# A minibinder for a polymerase beta nucleotidyltransferase domain protein

Our target is a polymerase beta nucleotidyltransferase domain-containing protein from Dethiobacter.

Target sequence: MERMDHQANIMEIMAEAVRFGCRKEQLAEEQFLKKLLTGDVNAHSRLRYALAKGISRYLGSMDDNLESVYVYGSTMNDNAGFSSDIDLIVKVKSKNGKTRRAFEILDSFLRISYKILLADDELPIKCMLDVQLVDQRDIEQKINYGSVISSHNIVPVKVWSRETATVPA

Starting binder: MSELIKLYAKAQNLFAEAFFNKDKGDDDSEDRKEILEEAKELIEELKKEIEKNGGNSSEFKEMAEVLTDILKYIEEKD

Every structure and effect described here comes from computation rather than measurement, and real binding may differ.

## Trial 1: Ala11→Leu, Glu38→Val

Ala11→Leu with Glu38→Val leaves the binder's predicted hold on the target far looser than at the start, our baseline. Ala11, in the binder's first helix, rests against the target's Phe109. Leucine loses that contact, the binder shifts, and its Tyr8 leaves the target's Ile10 and Met11. Perhaps leucine is too bulky, though we cannot exclude an indirect effect from position 38, in the second helix.

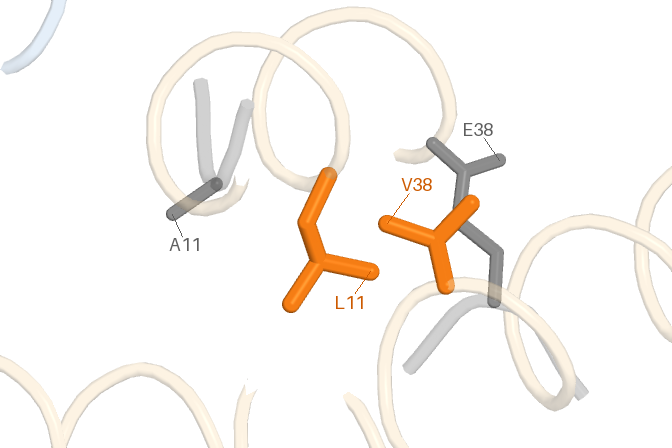
Ala11→Leu and Glu38→Val, with the old binder laid onto the new pose, old side chains gray and new ones orange; target residues, blue in close-ups, are too distant to appear. In every panel, a dashed line is a polar contact in that particular model; some don't hold up in repeat predictions, and the text doesn't count them.

## Trial 2: Tyr8→Phe, Asn13→Glu, Tyr73→Ala

For the variant with Tyr8→Phe, Asn13→Glu and Tyr73→Ala, the interface is predicted to bind worse. Lacking a hydroxyl, Phe8 keeps its greasy neighbors but loses the target's Ser113 and a hydrogen bond to the target's Phe109 backbone. Position 13 hardly participates either way. In the binder's third helix, alanine cannot reach the target's Lys98 as Tyr73 does.

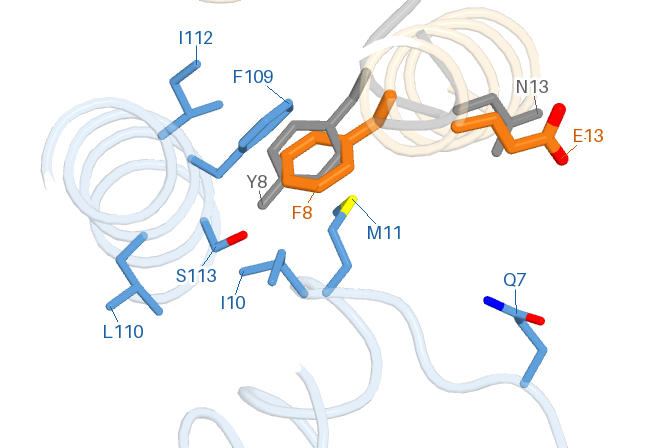
Tyr8→Phe and Asn13→Glu, with target residues including Ile10, Met11, Phe109 and Ser113.

## Trial 3: Leu4→Ile, Glu17→Gln, Phe19→Leu

If we apply Leu4→Ile, Glu17→Gln and Phe19→Leu, predicted binding drops sharply. In the baseline, Leu4 leans on the target's Ile116, Glu17 forms a salt bridge with its Arg3, and Phe19 covers its Arg101, Ala102 and Ile105. The variant has no reliable placement, so we cannot tell which change matters.

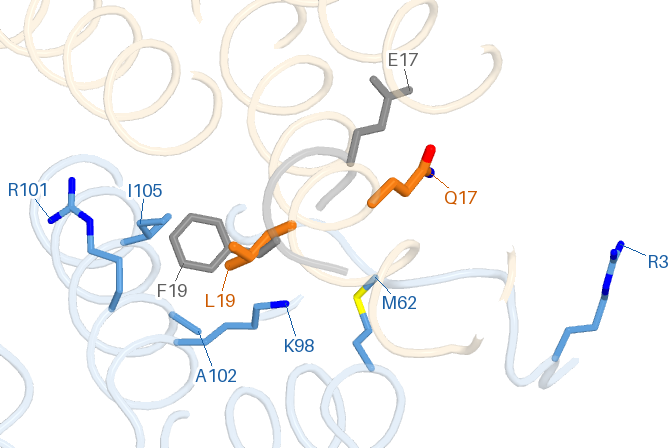
Phe19→Leu and Glu17→Gln, with target residues including Arg3, Arg101, Ala102 and Ile105.

## Trial 4: Tyr8→Phe, Ala9→Gly, Ala16→Val

There is reason to expect that Tyr8→Phe, Ala9→Gly and Ala16→Val make binding much weaker. Val16 gains contact with the target's Tyr58 and Met62, but the binder moves, Phe8 misses the target's Ile10, and Ala11 leaves the target's Phe109. Glycine tends to destabilize helices, making it a plausible culprit.

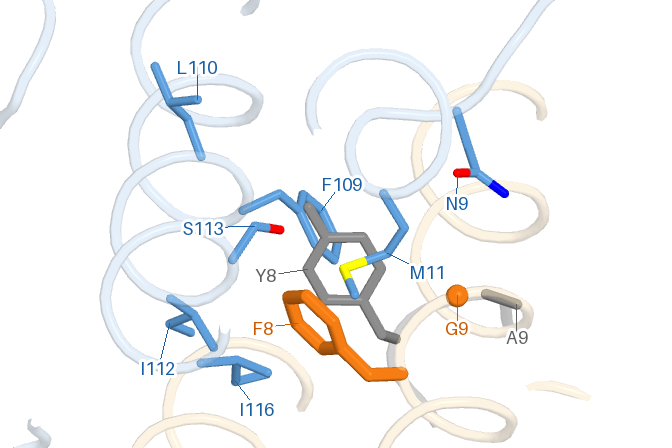
Tyr8→Phe and Ala9→Gly, with target residues including Asn9, Met11, Phe109 and Ile112.

## Trial 5: Val66→Thr, Lys77→Met

Val66→Thr and Lys77→Met leave the modelled grip far looser. Both sit in the third helix, where Met77 only grazes the target's Lys98. Thr66 keeps valine's contact with the target's Phe109 and adds its Ser108, but a hydroxyl may suit that greasy ring poorly. Farther away, the binder's Leu4 and Tyr8 lose contacts too.

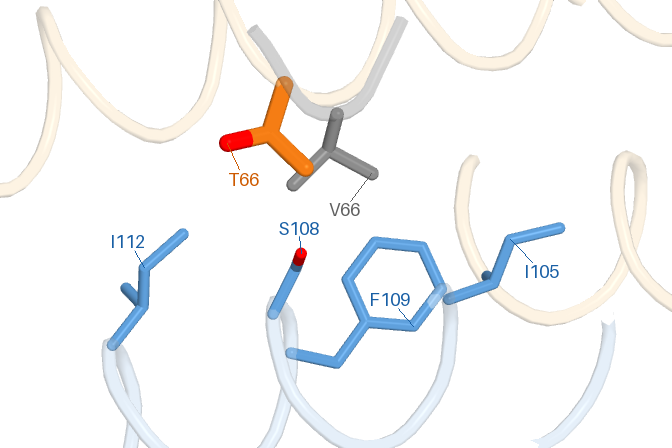
Val66→Thr, with the target's Ile105, Ser108, Phe109 and Ile112.

## Trial 6: Tyr8→Phe, Asn13→Glu, Ser58→Asn

With Tyr8→Phe, Asn13→Glu and Ser58→Asn, the interface is expected to bind about the same, and the baseline stays. Phe8 keeps all of tyrosine's packing, so the hydroxyl looks dispensable. Asn58, early in the third helix, preserves serine's hydrogen bond to the target's Asp121 backbone. Notice that trial 2 shares the first two mutations, which casts suspicion on Tyr73→Ala there.

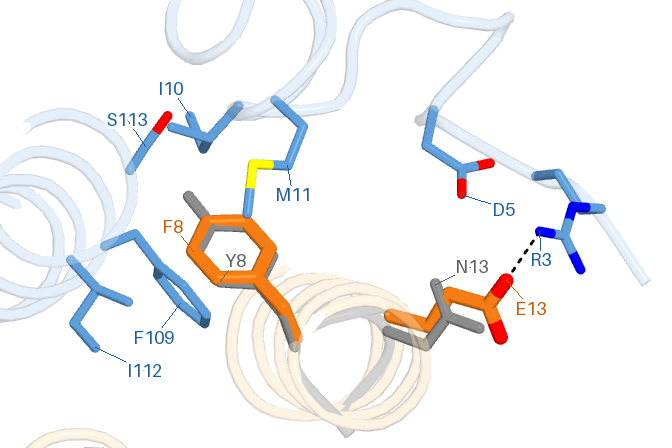
Tyr8→Phe and Asn13→Glu, with target residues including Arg3, Ile10, Phe109 and Ser113.

## Trial 7: Ala9→Lys, Ala11→Tyr, Phe15→Met

Apply Ala9→Lys, Ala11→Tyr and Phe15→Met, and computed binding falls steeply, with no dependable pose. Ala9 has no steady target partner, but Ala11 and Phe15 both meet the target's Phe109, and Phe15 also covers its Ala102, Ile105 and Leu106. Enlarging the alanine at 11 while removing the ring at 15 may spoil that fit.

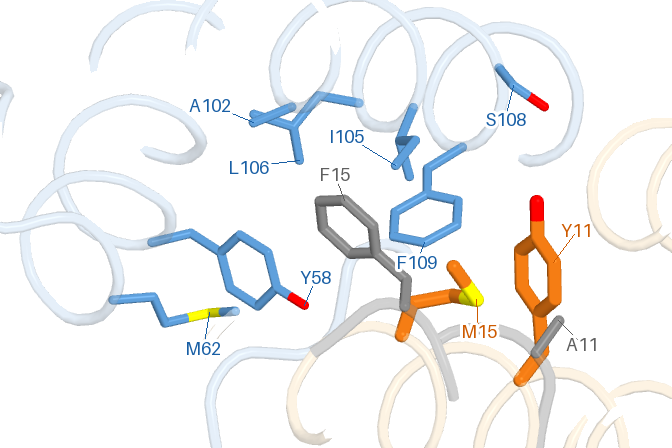
Phe15→Met and Ala11→Tyr, with target residues including Ala102, Ile105, Leu106 and Phe109.

## Trial 8: Ser58→Tyr, Asp69→Trp, Tyr73→Asp

We expect Ser58→Tyr, Asp69→Trp and Tyr73→Asp to make binding much weaker. The original residues touch the target's Asp121, Ile105 and Lys98, respectively. Two large rings arrive and another departs along the same helix, and the prediction no longer settles on a trustworthy complex, leaving the cause open.

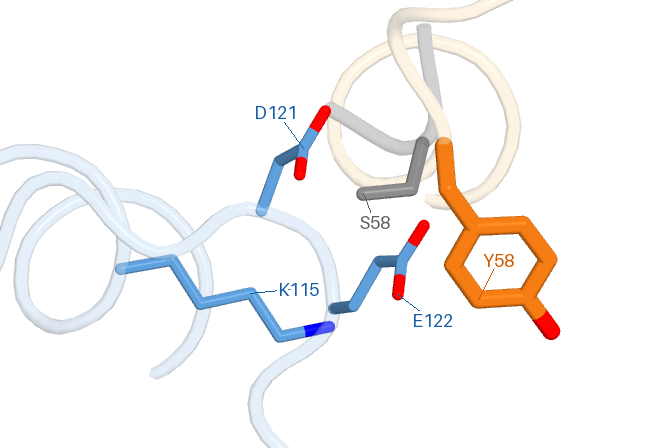
Ser58→Tyr, with the variant laid onto the baseline pose beside the target's Lys115, Asp121 and Glu122.

## Trial 9: Ile5→Tyr, Tyr8→His, Glu17→Arg

Ile5→Tyr, Tyr8→His and Glu17→Arg leave the predicted hold essentially as it was, so the baseline stands. Tyr5 reaches farther than isoleucine, lying against the target's Met11 and hydrogen bonding to its Glu12. His8 retains most of tyrosine's contacts, while Arg17 gives up the salt bridge to the target's Arg3. Gains and losses may cancel.

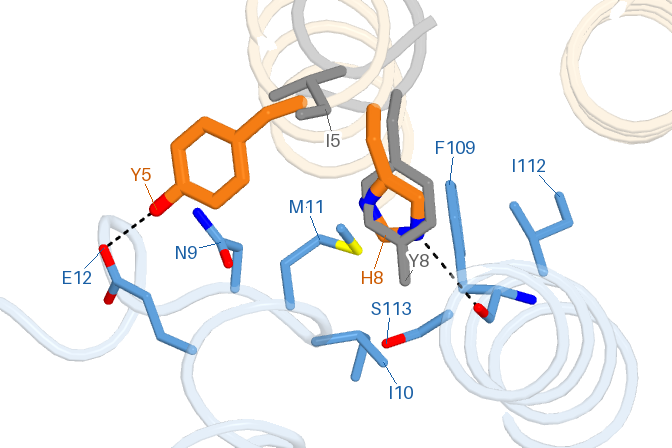
Tyr8→His and Ile5→Tyr, with target residues including Ile10, Met11, Glu12 and Phe109.

## Trial 10: Tyr8→Phe, Gln12→Glu, Ala16→Val

For the Tyr8→Phe, Gln12→Glu and Ala16→Val variant, the modelled interface binds better, and this becomes the baseline. Glu12 keeps glutamine's hydrogen bond to the target's Ile10 backbone and adds one to its Tyr58, whose hydroxyl suits a carboxylate. Val16 settles against the target's Met62, which alanine only brushes, and Phe8 stays well packed. Trial 4 also contains Phe8 and Val16, so Glu12 or keeping Ala9 may make the difference.

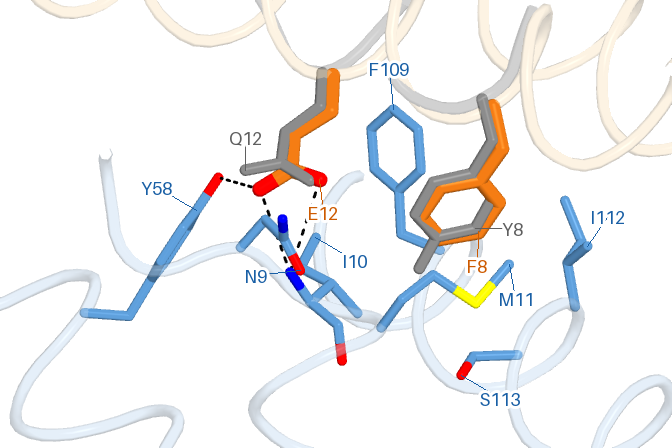
Gln12→Glu and Tyr8→Phe, with target residues including Ile10, Met11, Tyr58 and Phe109.

## Trial 11: Glu12→Arg, Phe20→Tyr, Asp69→Glu

If Glu12→Arg, Phe20→Tyr and Asp69→Glu are applied, predicted binding plunges, and no convincing pose remains. Arginine cannot accept hydrogen bonds as Glu12 does. Phe20 nestles among the target's Leu59, Met62 and Ala102, where a hydroxyl might not fit, and Asp69 lies against its Ile105. Any of the three could be responsible.

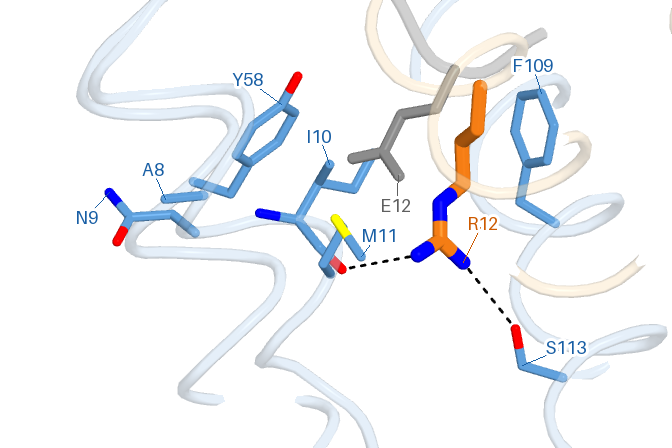
Glu12→Arg, with target residues including Asn9, Ile10, Tyr58 and Phe109.

## Trial 12: Glu12→Ser, Ser57→Lys, Lys72→Arg

Glu12→Ser, Ser57→Lys and Lys72→Arg are expected to make binding far weaker. Ser12 still touches the target's Phe109 but loses the hydrogen bonds to its Ile10 and Tyr58, and the binder slips. Positions 57 and 72 make only glancing contact at most, so the shorter side chain at 12 is the likeliest explanation.

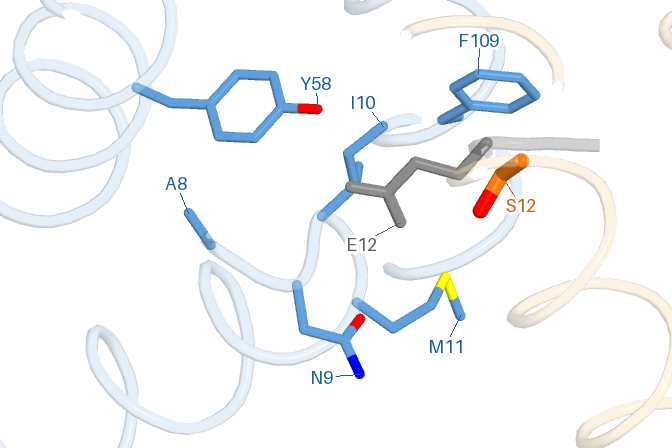
Glu12→Ser, with target residues including Asn9, Ile10, Tyr58 and Phe109.

## Trial 13: Phe15→Tyr, Glu59→Met

Phe15→Tyr with Glu59→Met leaves the predicted hold tighter, and we carry both forward. Tyr15 keeps the ring's packing and adds a hydrogen bond to the target's Ala102 backbone. In the third helix, Glu59 places a negative charge beside the target's Asp121. Methionine removes that repulsion, lies against the target's Lys115 and Ile116, and hydrogen bonds to Asp121 through its own backbone. Either mutation could help.

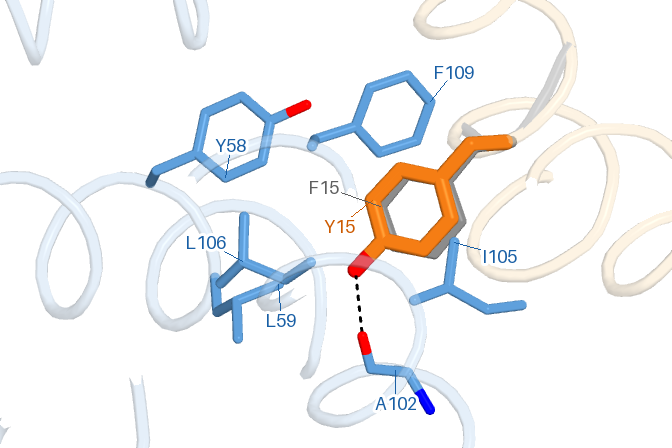
Phe15→Tyr, with target residues including Ala102, Ile105, Leu106 and Phe109.

## Trial 14: Val66→Thr, Tyr73→Ala

With Val66→Thr and Tyr73→Ala, the computed interface binds worse. Thr66 keeps valine's neighbors, the target's Ser108 and Phe109, so any cost there might come from polarity or poorer helix formation. Ala73 still touches the target's Arg101 but loses its Lys98, as does the binder's Phe20.

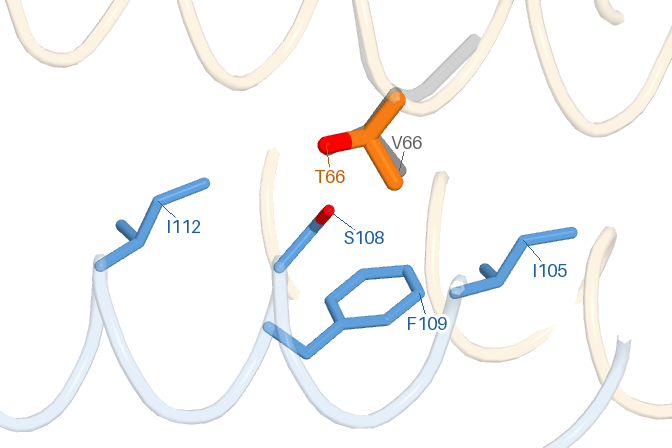
Val66→Thr, with the target's Ile105, Ser108, Phe109 and Ile112.

## Trial 15: Tyr15→Phe, Lys72→Asn, Tyr73→Asn

Apply Tyr15→Phe, Lys72→Asn and Tyr73→Asn, and predicted binding goes down. Phe15 packs as before but cannot hydrogen bond to the target's Ala102. Position 72 loses only a faint contact, whereas Asn73 gives up tyrosine's packing along the target's Lys98 and Arg101. The hydroxyl at 15 and the ring at 73 may both matter.

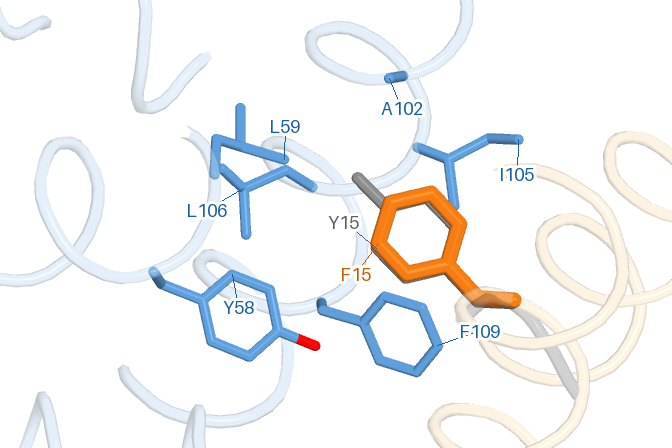
Tyr15→Phe, with target residues including Ala102, Ile105 and Phe109.

## Trial 16: Ser57→Lys, Ser58→Asn, Glu76→Asp

There is reason to expect that Ser57→Lys, Ser58→Asn and Glu76→Asp make binding stronger, and this is our new baseline. Lys57 gains a hydrogen bond to the target's Asp121, through its backbone rather than its charge. Asn58 trades one of serine's hydrogen bonds for packing on that aspartate. The shorter Asp76 loses a salt bridge to the target's Arg101. A better fit at Asp121 may outweigh this, though the contacts don't settle it.

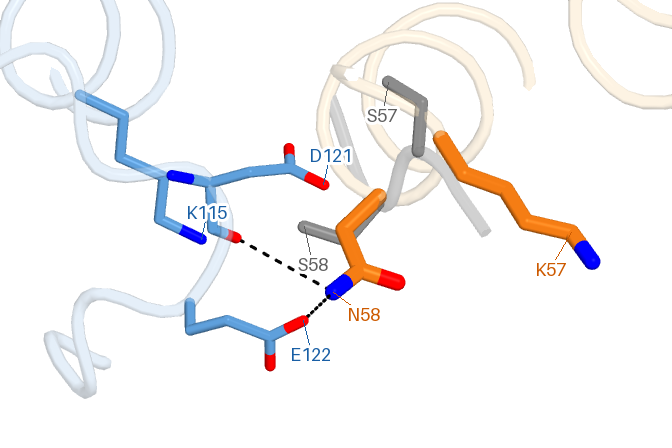
Ser58→Asn and Ser57→Lys, with the target's Lys115, Asp121 and Glu122.

## Trial 17: Phe19→Leu, Val66→Thr, Tyr73→Ala

Phe19→Leu, Val66→Thr and Tyr73→Ala leave the modelled grip far looser. Leu19 loses the target's Ile105 and a backbone hydrogen bond to its Lys98, Thr66 leaves its Phe109, and Ala73 scarcely reaches its Arg101. The whole binder shifts, perhaps because several hydrophobic supports weaken together.

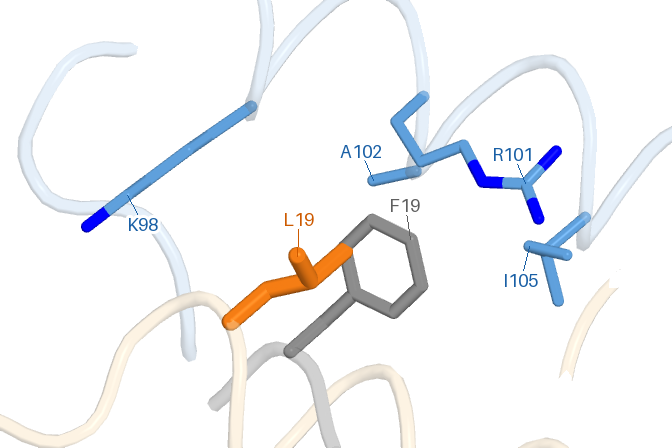
Phe19→Leu, with the target's Lys98, Arg101, Ala102 and Ile105.

## Trial 18: Phe19→Leu, Asn56→Lys, Val66→Thr

For Phe19→Leu, Asn56→Lys and Val66→Thr, the interface is predicted to bind worse. Leu19 loses the target's Arg101, Thr66 stays on its Phe109, and loop position 56 still only skims its Asp121. The binder's Lys57 also loses its hydrogen bond to that aspartate. Keeping Tyr73 may explain why the drop is milder than in trial 17.

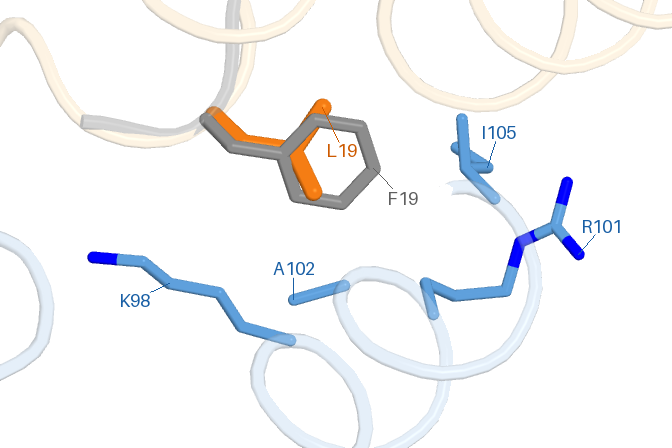
Phe19→Leu, with the target's Lys98, Arg101, Ala102 and Ile105.

## What this target wants

The best design comes from trial 16 and combines Tyr8→Phe, Gln12→Glu, Phe15→Tyr, Ala16→Val, Ser57→Lys, Ser58→Asn, Glu59→Met and Glu76→Asp. It is predicted to bind far better than the starting design, with a confidently modelled interface.

Final binder: MSELIKLFAKAENLYVEAFFNKDKGDDDSEDRKEILEEAKELIEELKKEIEKNGGNKNMFKEMAEVLTDILKYIEDKD

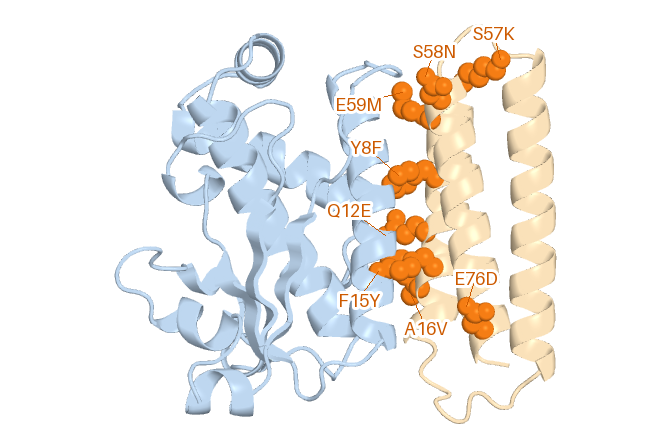
The final complex, with the target pale blue, the binder pale orange and the side chains that differ from the start as orange spheres.

Because the mutations come in groups, our lessons about single positions are inferences. Along the binder's first helix, the predictions favor rings at 8, 15, 19 and 20, covering the target's hydrophobic surface around Met11, Met62, Ala102, Ile105 and Phe109. They favor small alanine at 11 and valine at 16, with hydrogen bonds from Glu12 to the target's Ile10 and Tyr58 and from Tyr15 to its Ala102.

Along the third helix, they favor hydrogen bonds from positions 57 to 59 to the target's Asp121, with uncharged methionine at 59. They also favor valine at 66 against the target's Phe109 and tyrosine at 73 along its Lys98 and Arg101.

The predictions argue against glycine at 9, bulk at 11, serine or arginine at 12, leucine at 19, negative charge at 59, threonine at 66, and losing the ring at 73.